User: The target is ribosomal protein S18-alanine N-acetyltransferase from Chloroflexota: MGDLTLRHMRGADVTSVIEIDRLSFDPSWPASSYYFEVNKSTCSHMVVLEQGEPNGLSASRWWANLRGRQATEIIGYGGLWCIQEEAHISTIAMHPDQRGHGYGELMLVAMLSRAVRLQAQYCVLEVRVSNTVAQALYEKYHFTVRGVKKKYYQNKEDAYDMRLEFNEDVAAYLHEQYDLLCVRLDFTDHYSTTPHPRLG

The starting binder is a nanobody: QVQLVESGGGLVQAGGSLRLSCAASGSISSFRAMGWYRQAPGKERELVAAILMRSDKTYYADSVKGRFTISRDNAKNTVYLQMNSLKPEDTAVYYCAANGYSGNRNYWGQGTQVTVSS

Here is the predicted structure of the unmutated complex.
Amino acid sequence: MGDLTLRHMRGADVTSVIEIDRLSFDPSWPASSYYFEVNKSTCSHMVVLEQGEPNGLSASRWWANLRGRQATEIIGYGGLWCIQEEAHISTIAMHPDQRGHGYGELMLVAMLSRAVRLQAQYCVLEVRVSNTVAQALYEKYHFTVRGVKKKYYQNKEDAYDMRLEFNEDVAAYLHEQYDLLCVRLDFTDHYSTTPHPRLG
Amino acid sequence: QVQLVESGGGLVQAGGSLRLSCAASGSISSFRAMGWYRQAPGKERELVAAILMRSDKTYYADSVKGRFTISRDNAKNTVYLQMNSLKPEDTAVYYCAANGYSGNRNYWGQGTQVTVSS
Repeated sequence: MGDLTLRHMRGADVTSVIEIDRLSFDPSWPASSYYFEVNKSTCSHMVVLEQGEPNGLSASRWWANLRGRQATEIIGYGGLWCIQEEAHISTIAMHPDQRGHGYGELMLVAMLSRAVRLQAQYCVLEVRVSNTVAQALYEKYHFTVRGVKKKYYQNKEDAYDMRLEFNEDVAAYLHEQYDLLCVRLDFTDHYSTTPHPRLG
Repeated sequence: QVQLVESGGGLVQAGGSLRLSCAASGSISSFRAMGWYRQAPGKERELVAAILMRSDKTYYADSVKGRFTISRDNAKNTVYLQMNSLKPEDTAVYYCAANGYSGNRNYWGQGTQVTVSS
């Protein structure tokens, strides 16, 4: 298993992020939207999950570097908007080859933990009514359905509008789940408590 | 830093039991969590059981629920894995892991072999 790092998204990541977006969504967001979130937005706390070699440089990493490939790979990303008391998870996406390892849960917990530390009082998100796997994950983390947005997606599918209130019990639950993920996934966290490069 | 030393591995018949121990060189109550991983040849390393040091809550992989029990003894700075009703599929190297607060990666033991013969 390669070394895992959570960190703030950078402009240099956008090319890799778009590749995951295109594999996950049709139509995908344009590059300019991601550059705006990283470089211009006053409320966006974008995260990437990065995977590297477990034992440092290897012969295969050396050859990848010679061909102009990165020593690490972006394997997932997430979008968090925080404005005063409201947090909004705008996206969580994993490269298809990296699904099934709990990495989506890791990014969710990291973004929620950051939202709590930024003094958000609640978090909202939208999820397709057909996406029962994502709904189950959000329900595990105490999101509840608060409404339905009719024909919200391009294919006219409805979305559930889900909401999580941050209270002492939820904060304690997040800490417990974060602690479990730390031992379970063995990652470095340069996101959840690390100041944002532009927003602090 | 912290050293973790596993013991208790060995060869056992299917249906048998083993108790693994992981002794830490420092206080285990200061960690975020401790756990047991296993890795069979050709397979990914998987978390088998974990204990959260502040709450004593435990986690078990579905494949071992009801058969394995994680526990600790703070006075001995030791975490245990009681493995009952062992199956050949439990054959693996078992690793102790501990996660501290320094933003950081697990400390790992060297591993102990468990072999379950049919």

How does it sit on the target?

Model: All structures and outcomes here are computed; none of these binders has been made or measured. Numbering is sequential along each chain, not an antibody scheme.

The nanobody covers the target's helix from His175 to Leu185 and the following loop. Binder residues Ala33, Leu52, Tyr59 and Asn99 lie against a patch formed by target Leu180, Cys182 and Val183. Binder Tyr37, Asn99 and Asn106 hydrogen-bond to backbone at the helix's end. The binder's Arg32 forms a salt bridge with target Asp179, its Lys57 with Glu176, and its Arg105 with Asp3 and Asp186.

Each design is compared with the parent, the best so far.

User: What about M53F with S55A? In CDR2, Met53 has no steady contact and Ser55 grazes target Glu176.

Model: The pair is predicted to improve binding, so this design becomes the parent. Neither new residue holds a contact, leaving the gain unexplained.

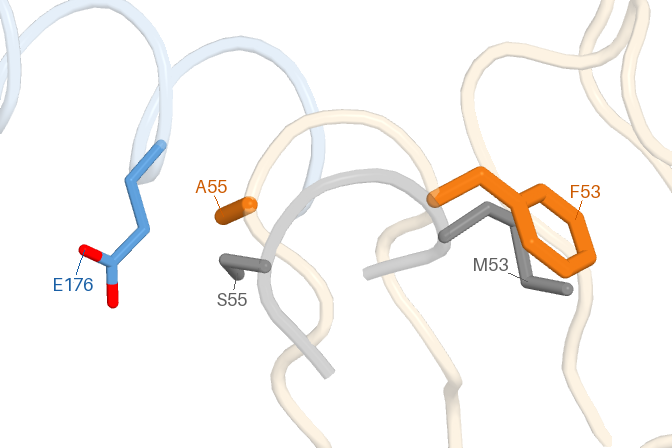
M53F and S55A beside target Glu176, with old side chains gray, new ones orange and target residues blue. Each close-up shows one of several predicted models, with close polar atoms joined by dashes; a bond that most other predictions lack is treated as absent in the text.

User: And A55S with N104P? Ala55 makes no lasting contact, while Asn104 in CDR3 brushes target Tyr178, Phe187 and Asp189.

Model: They are predicted to impair binding greatly, and no reliable pose emerges. The starting design accommodates serine at 55, so suspicion falls on proline, which restricts the loop's backbone.

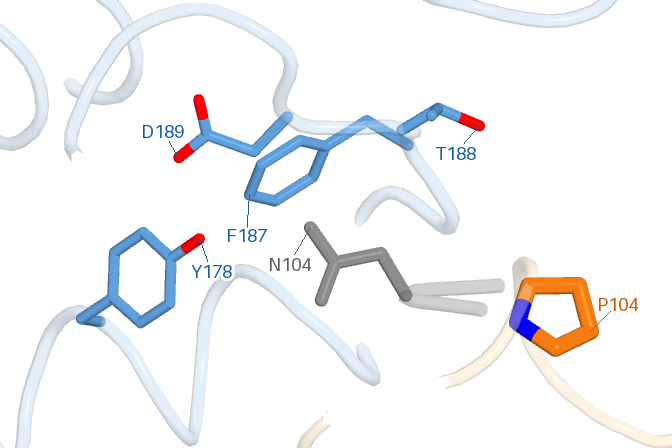
N104P overlaid on the parent's pose, near target Tyr178, Phe187 and Asp189.

User: What do N99P and G103R do in CDR3? Asn99 rests on target Cys182 and Val183, bonding to the former's backbone; Gly103 skims target Thr188.

Model: Predicted binding is severely impaired, with no dependable placement. Proline cannot supply asparagine's hydrogen bond, and arginine may crowd the loop; either could be responsible.

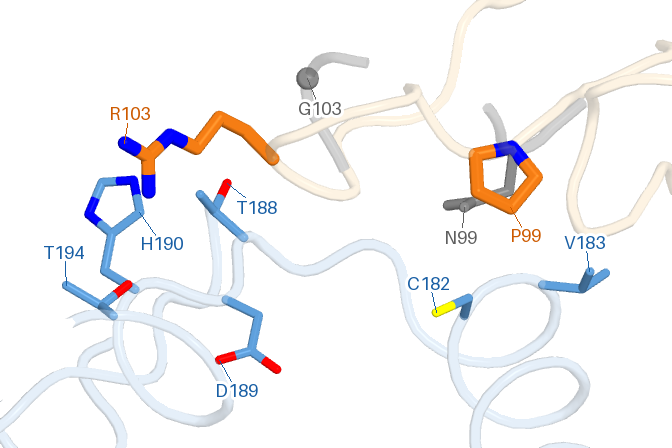
N99P and G103R with target Cys182, Val183 and Thr188.

User: How about N104G with R105G? Asn104 touches lightly, while Arg105 has its salt bridges, bonds to target Asp186's backbone and meets target Phe187 and Thr188.

Model: Binding is predicted to stay about the same, and the parent is kept. Both glycines only graze the target loop, while binder Arg32 gains contact with target Tyr178. Arg105's exposed salt bridges may be worth little in water.

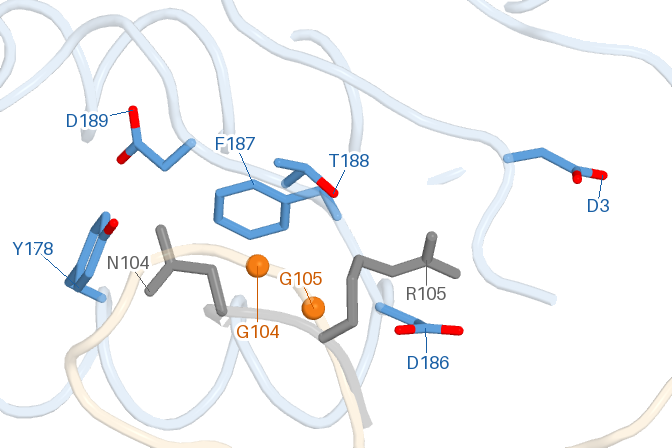
N104G and R105G with target Asp3 and Asp186 through Asp189.

User: Suppose A55T accompanies N104P, replacing the contact-free Ala55 and the lightly touching Asn104?

Model: This is predicted to impair binding sharply, leaving no trustworthy pose. Both designs with Pro104 behave alike, which suggests it distorts CDR3.

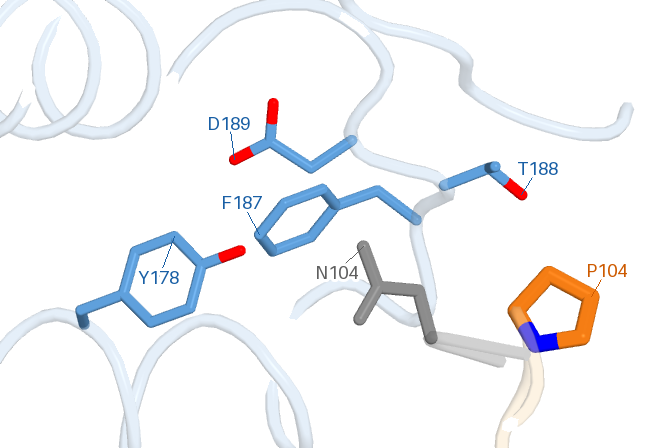
N104P with target Tyr178, Phe187 and Asp189.

User: What of L52W with R105Y? Leu52 in CDR2 lies against target Glu176, Asp179 and Leu180; Arg105 pairs with target Asp3 and Asp186.

Model: A large impairment of binding is predicted, and the pose is uncertain. Tryptophan may be too bulky against the helix, though tyrosine could also contribute.

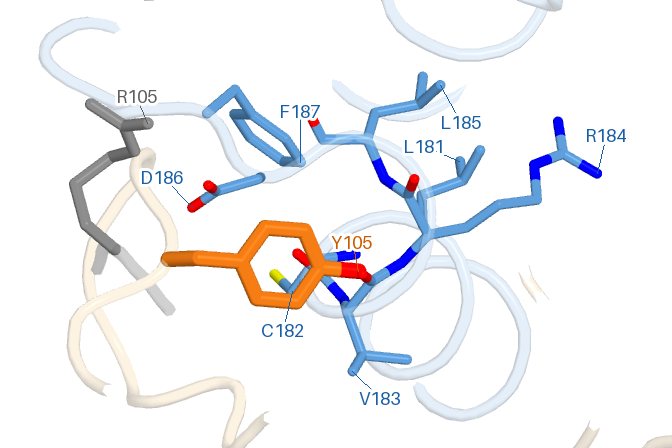
R105Y overlaid on the parent's pose, beside target Leu181 through Phe187.

User: And A33G with L52M? Ala33 in CDR1 sits on target Val183, and Leu52 lies further along that helix.

Model: Together they are predicted to impair binding. Gly33 hardly reaches Val183, and Met52 trades target Glu176 for Val183. Binder Tyr37 loses its hold on target Arg184, and binder Asn106 its packing against Val183. Alanine's methyl and leucine's branched shape probably seat the helix better.

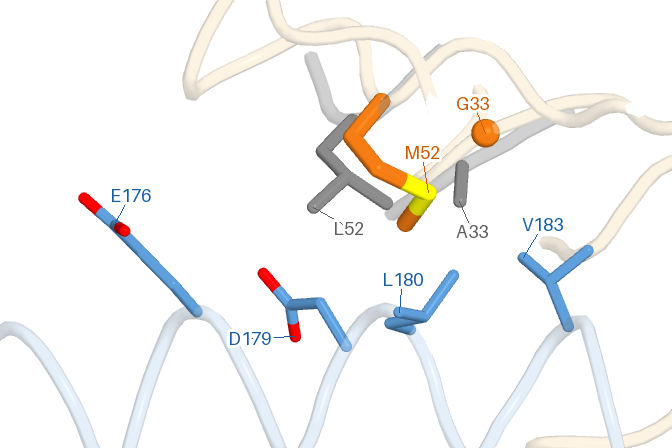
A33G and L52M with target Glu176, Asp179, Leu180 and Val183.

User: What happens with N104T and R105G? Asn104 brushes the target loop, and Arg105 bridges to target Asp3 and Asp186.

Model: Predicted binding improves, making this the parent. Thr104 touches only lightly, but backbone hydrogen bonds now join binder Gly105 to target Phe187 and binder Gly103 to target Asp189. Binder Arg32 also reaches target Tyr178.

Only threonine distinguishes this from the neutral double-glycine design. Its branched side chain may favor an extended backbone that lines up with the target loop.

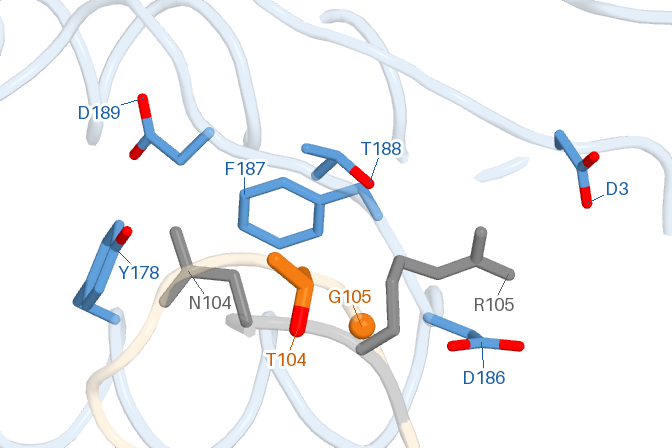
N104T and R105G with target Asp3, Asp186, Phe187 and Asp189.

User: How do R32F and A55N fare? Arg32 in CDR1 pairs with target Asp179 and leans on Tyr178 and Cys182; Ala55 now grazes target Glu176.

Model: They are predicted to impair binding heavily. The pose shifts, with Phe32 against target Asp179, Cys182 and Val183, and Asn55 bonded to Glu176. Despite other new contacts, the salt bridges from binder positions 32 and 57 disappear. This acidic stretch of helix seems to prefer positive partners.

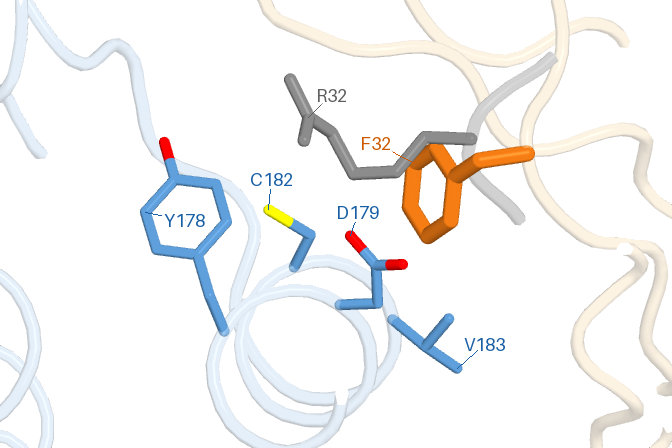
R32F with target Tyr178, Asp179, Cys182 and Val183.

User: What about R54I with Y59W in CDR2? Arg54 contacts target His175 and pairs with Asp179; Tyr59 covers target Leu180.

Model: Here predicted binding is greatly impaired. Trp59 still covers Leu180, but Ile54 scarcely meets His175 or Asp179. The lost salt bridge is a plausible cause.

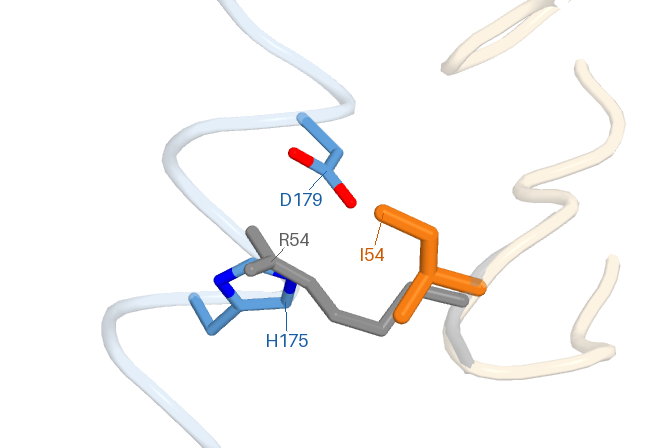
R54I with target His175 and Asp179.

User: And R32M with N106W? Arg32 pairs with target Asp179, while Asn106 in CDR3 hydrogen-bonds to target Val183 and Asp186.

Model: The combination is predicted to impair binding severely, without a convincing pose. Methionine removes a charge, and tryptophan puts a large ring where a small amide meets backbone; both may matter.

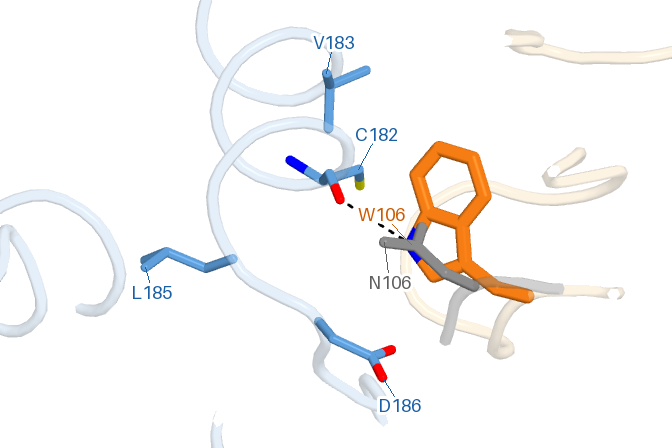
N106W with target Cys182, Val183, Leu185 and Asp186.

User: What do G35A's bulkier cousin G35I and G103A do together? Gly35 in CDR1 just reaches target Val183, and Gly103 bonds to target Asp189's backbone.

Model: They are predicted to impair binding greatly. No reliable complex shows why, but either site may need glycine's small size or flexibility.

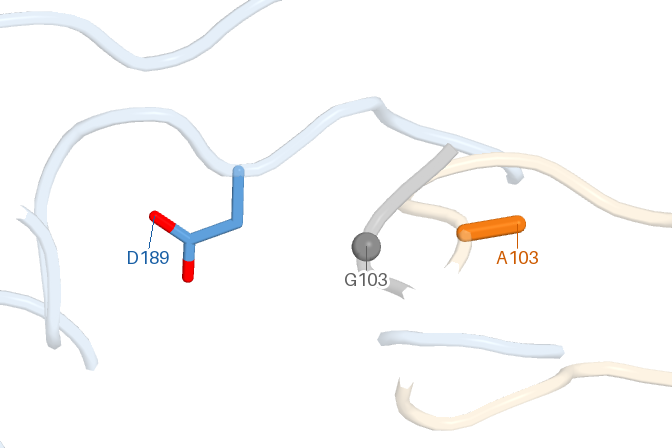
G103A overlaid on the parent's pose, beside target Asp189.

User: How about N99V with G103T? These binder residues bond to the backbone of target Cys182 and Asp189, respectively.

Model: The prediction is strongly impaired binding. Thr103 keeps its backbone bond and adds contact with Asp189. Val99 retains packing but loses the hydrogen bond, binder Asn106 switches its bond from target Val183 to Cys182, and binder Arg32 and Ala33 lose some packing. Disruption at the helix's end probably outweighs the additions.

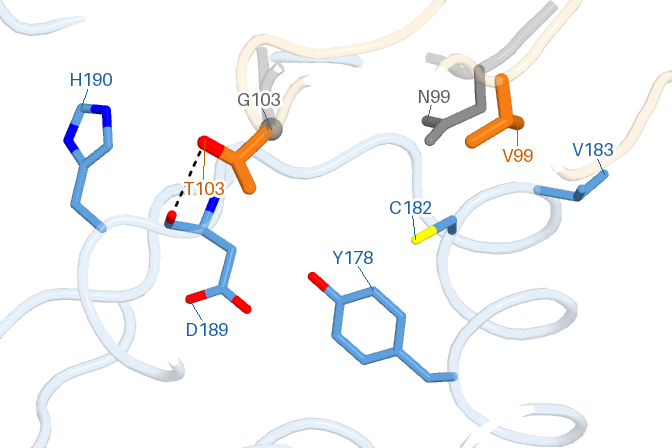
N99V and G103T with target Cys182, Val183 and Asp189.

User: What of Y59W with G100P? Tyr59 rests on target Leu180, and Gly100 in CDR3 has no steady contact.

Model: This design is predicted to improve binding and becomes the parent. Trp59 stays on Leu180, Pro100 makes no lasting contact, and binder Arg32 leaves target Tyr178. A broader ring may cover the leucine better, or proline may stiffen CDR3 usefully; their shares cannot be separated.

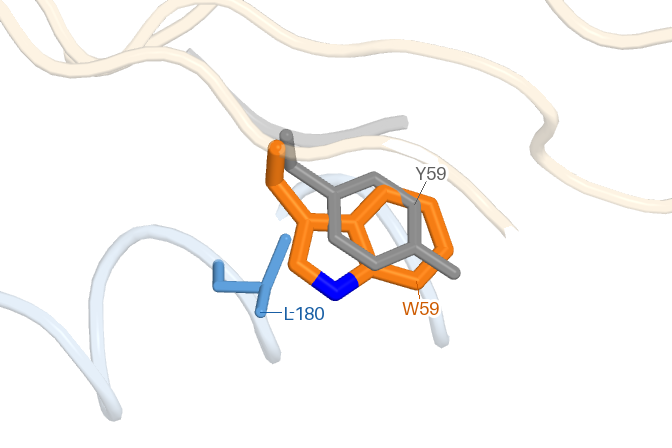
Y59W with target Leu180.

User: And A55V with G105R? Ala55 grazes target Glu176, and Gly105 now only skims target Asp186 through Thr188.

Model: These mutations are predicted to impair binding. Val55 remains peripheral, and Arg105 regains its salt bridges, but target Cys182 loses binder Arg32's packing and Asn99's hydrogen bond. Accommodating arginine may loosen the grip on the helix.

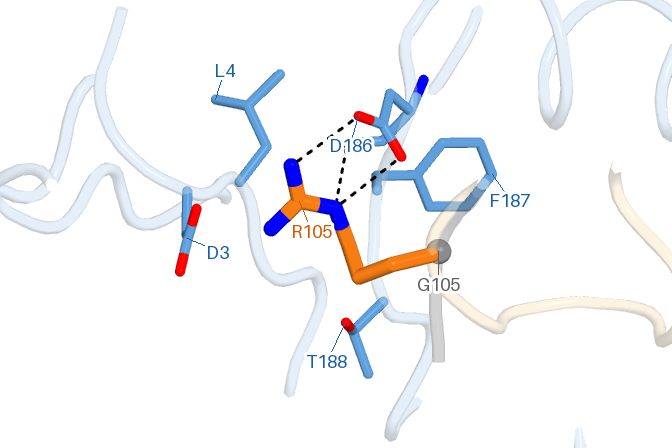
G105R with target Asp3, Asp186, Phe187 and Thr188.

User: What about G35A with N106D? Gly35 lies near target Val183, whose backbone accepts a hydrogen bond from Asn106.

Model: Predicted binding is drastically impaired, with no credible pose. Aspartate cannot donate that bond and may repel target Asp186. Alanine might also crowd position 35.

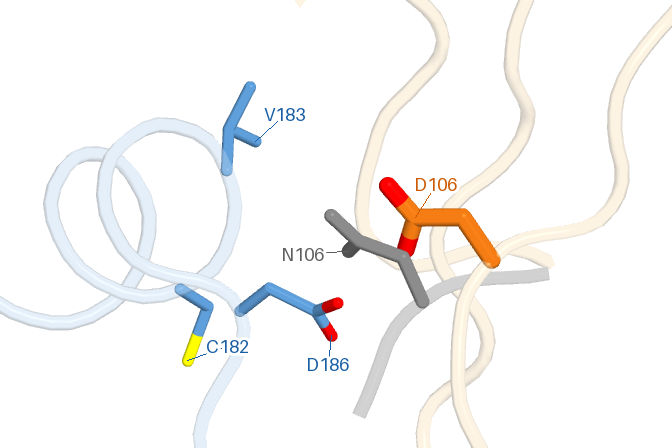
N106D with target Cys182, Val183 and Asp186.

User: How do T104E and G105R fare? Both old residues lightly touch target Phe187 and Thr188.

Model: They are predicted to impair binding greatly. Glu104 only brushes Phe187, while Arg105 again pairs with target Asp3 and Asp186. The contacts do not explain the loss, though glutamate may suit this acidic loop poorly.

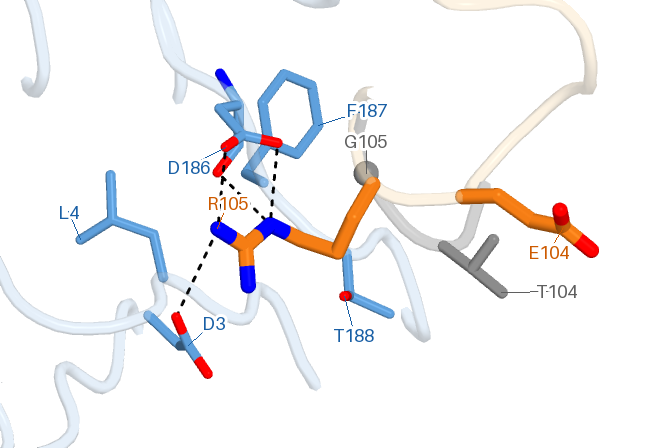
T104E and G105R with target Asp3, Asp186 and Phe187.

User: Which design is best overall?

Model: The one carrying M53F, S55A, Y59W, G100P, N104T and R105G, which is predicted to improve binding greatly over the start, with a confidently modelled interface: QVQLVESGGGLVQAGGSLRLSCAASGSISSFRAMGWYRQAPGKERELVAAILFRADKTWYADSVKGRFTISRDNAKNTVYLQMNSLKPEDTAVYYCAANPYSGTGNYWGQGTQVTVSS

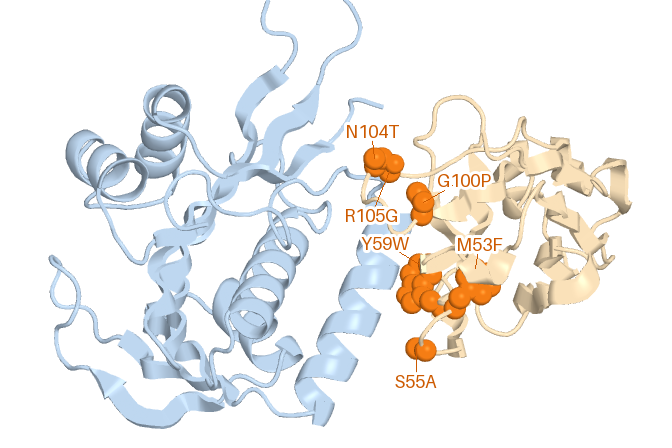
The final complex, with the target pale blue, the binder pale orange and mutated side chains as orange spheres.

User: What does this target want from a binder?

Model: The predictions favor hydrogen-bond donors at the helix's end, namely binder Tyr37, Asn99 and Asn106. They favor fitted nonpolar packing, with small Ala33 on target Val183, and Leu52 and aromatic Trp59 on target Leu180. Positive binder residues Arg32, Arg54 and Lys57 complement target Asp179 and Glu176. In CDR3, Thr104 with Gly105 appears to help Gly103 pair with the target's backbone.

They disfavor proline at binder position 104, restoring Arg105, removing the helix-facing charges, or replacing Asn99 or Asn106. Added bulk at 35, 52 or 103 also looks risky. Because the mutations come in pairs, most of these single-position preferences remain inferences.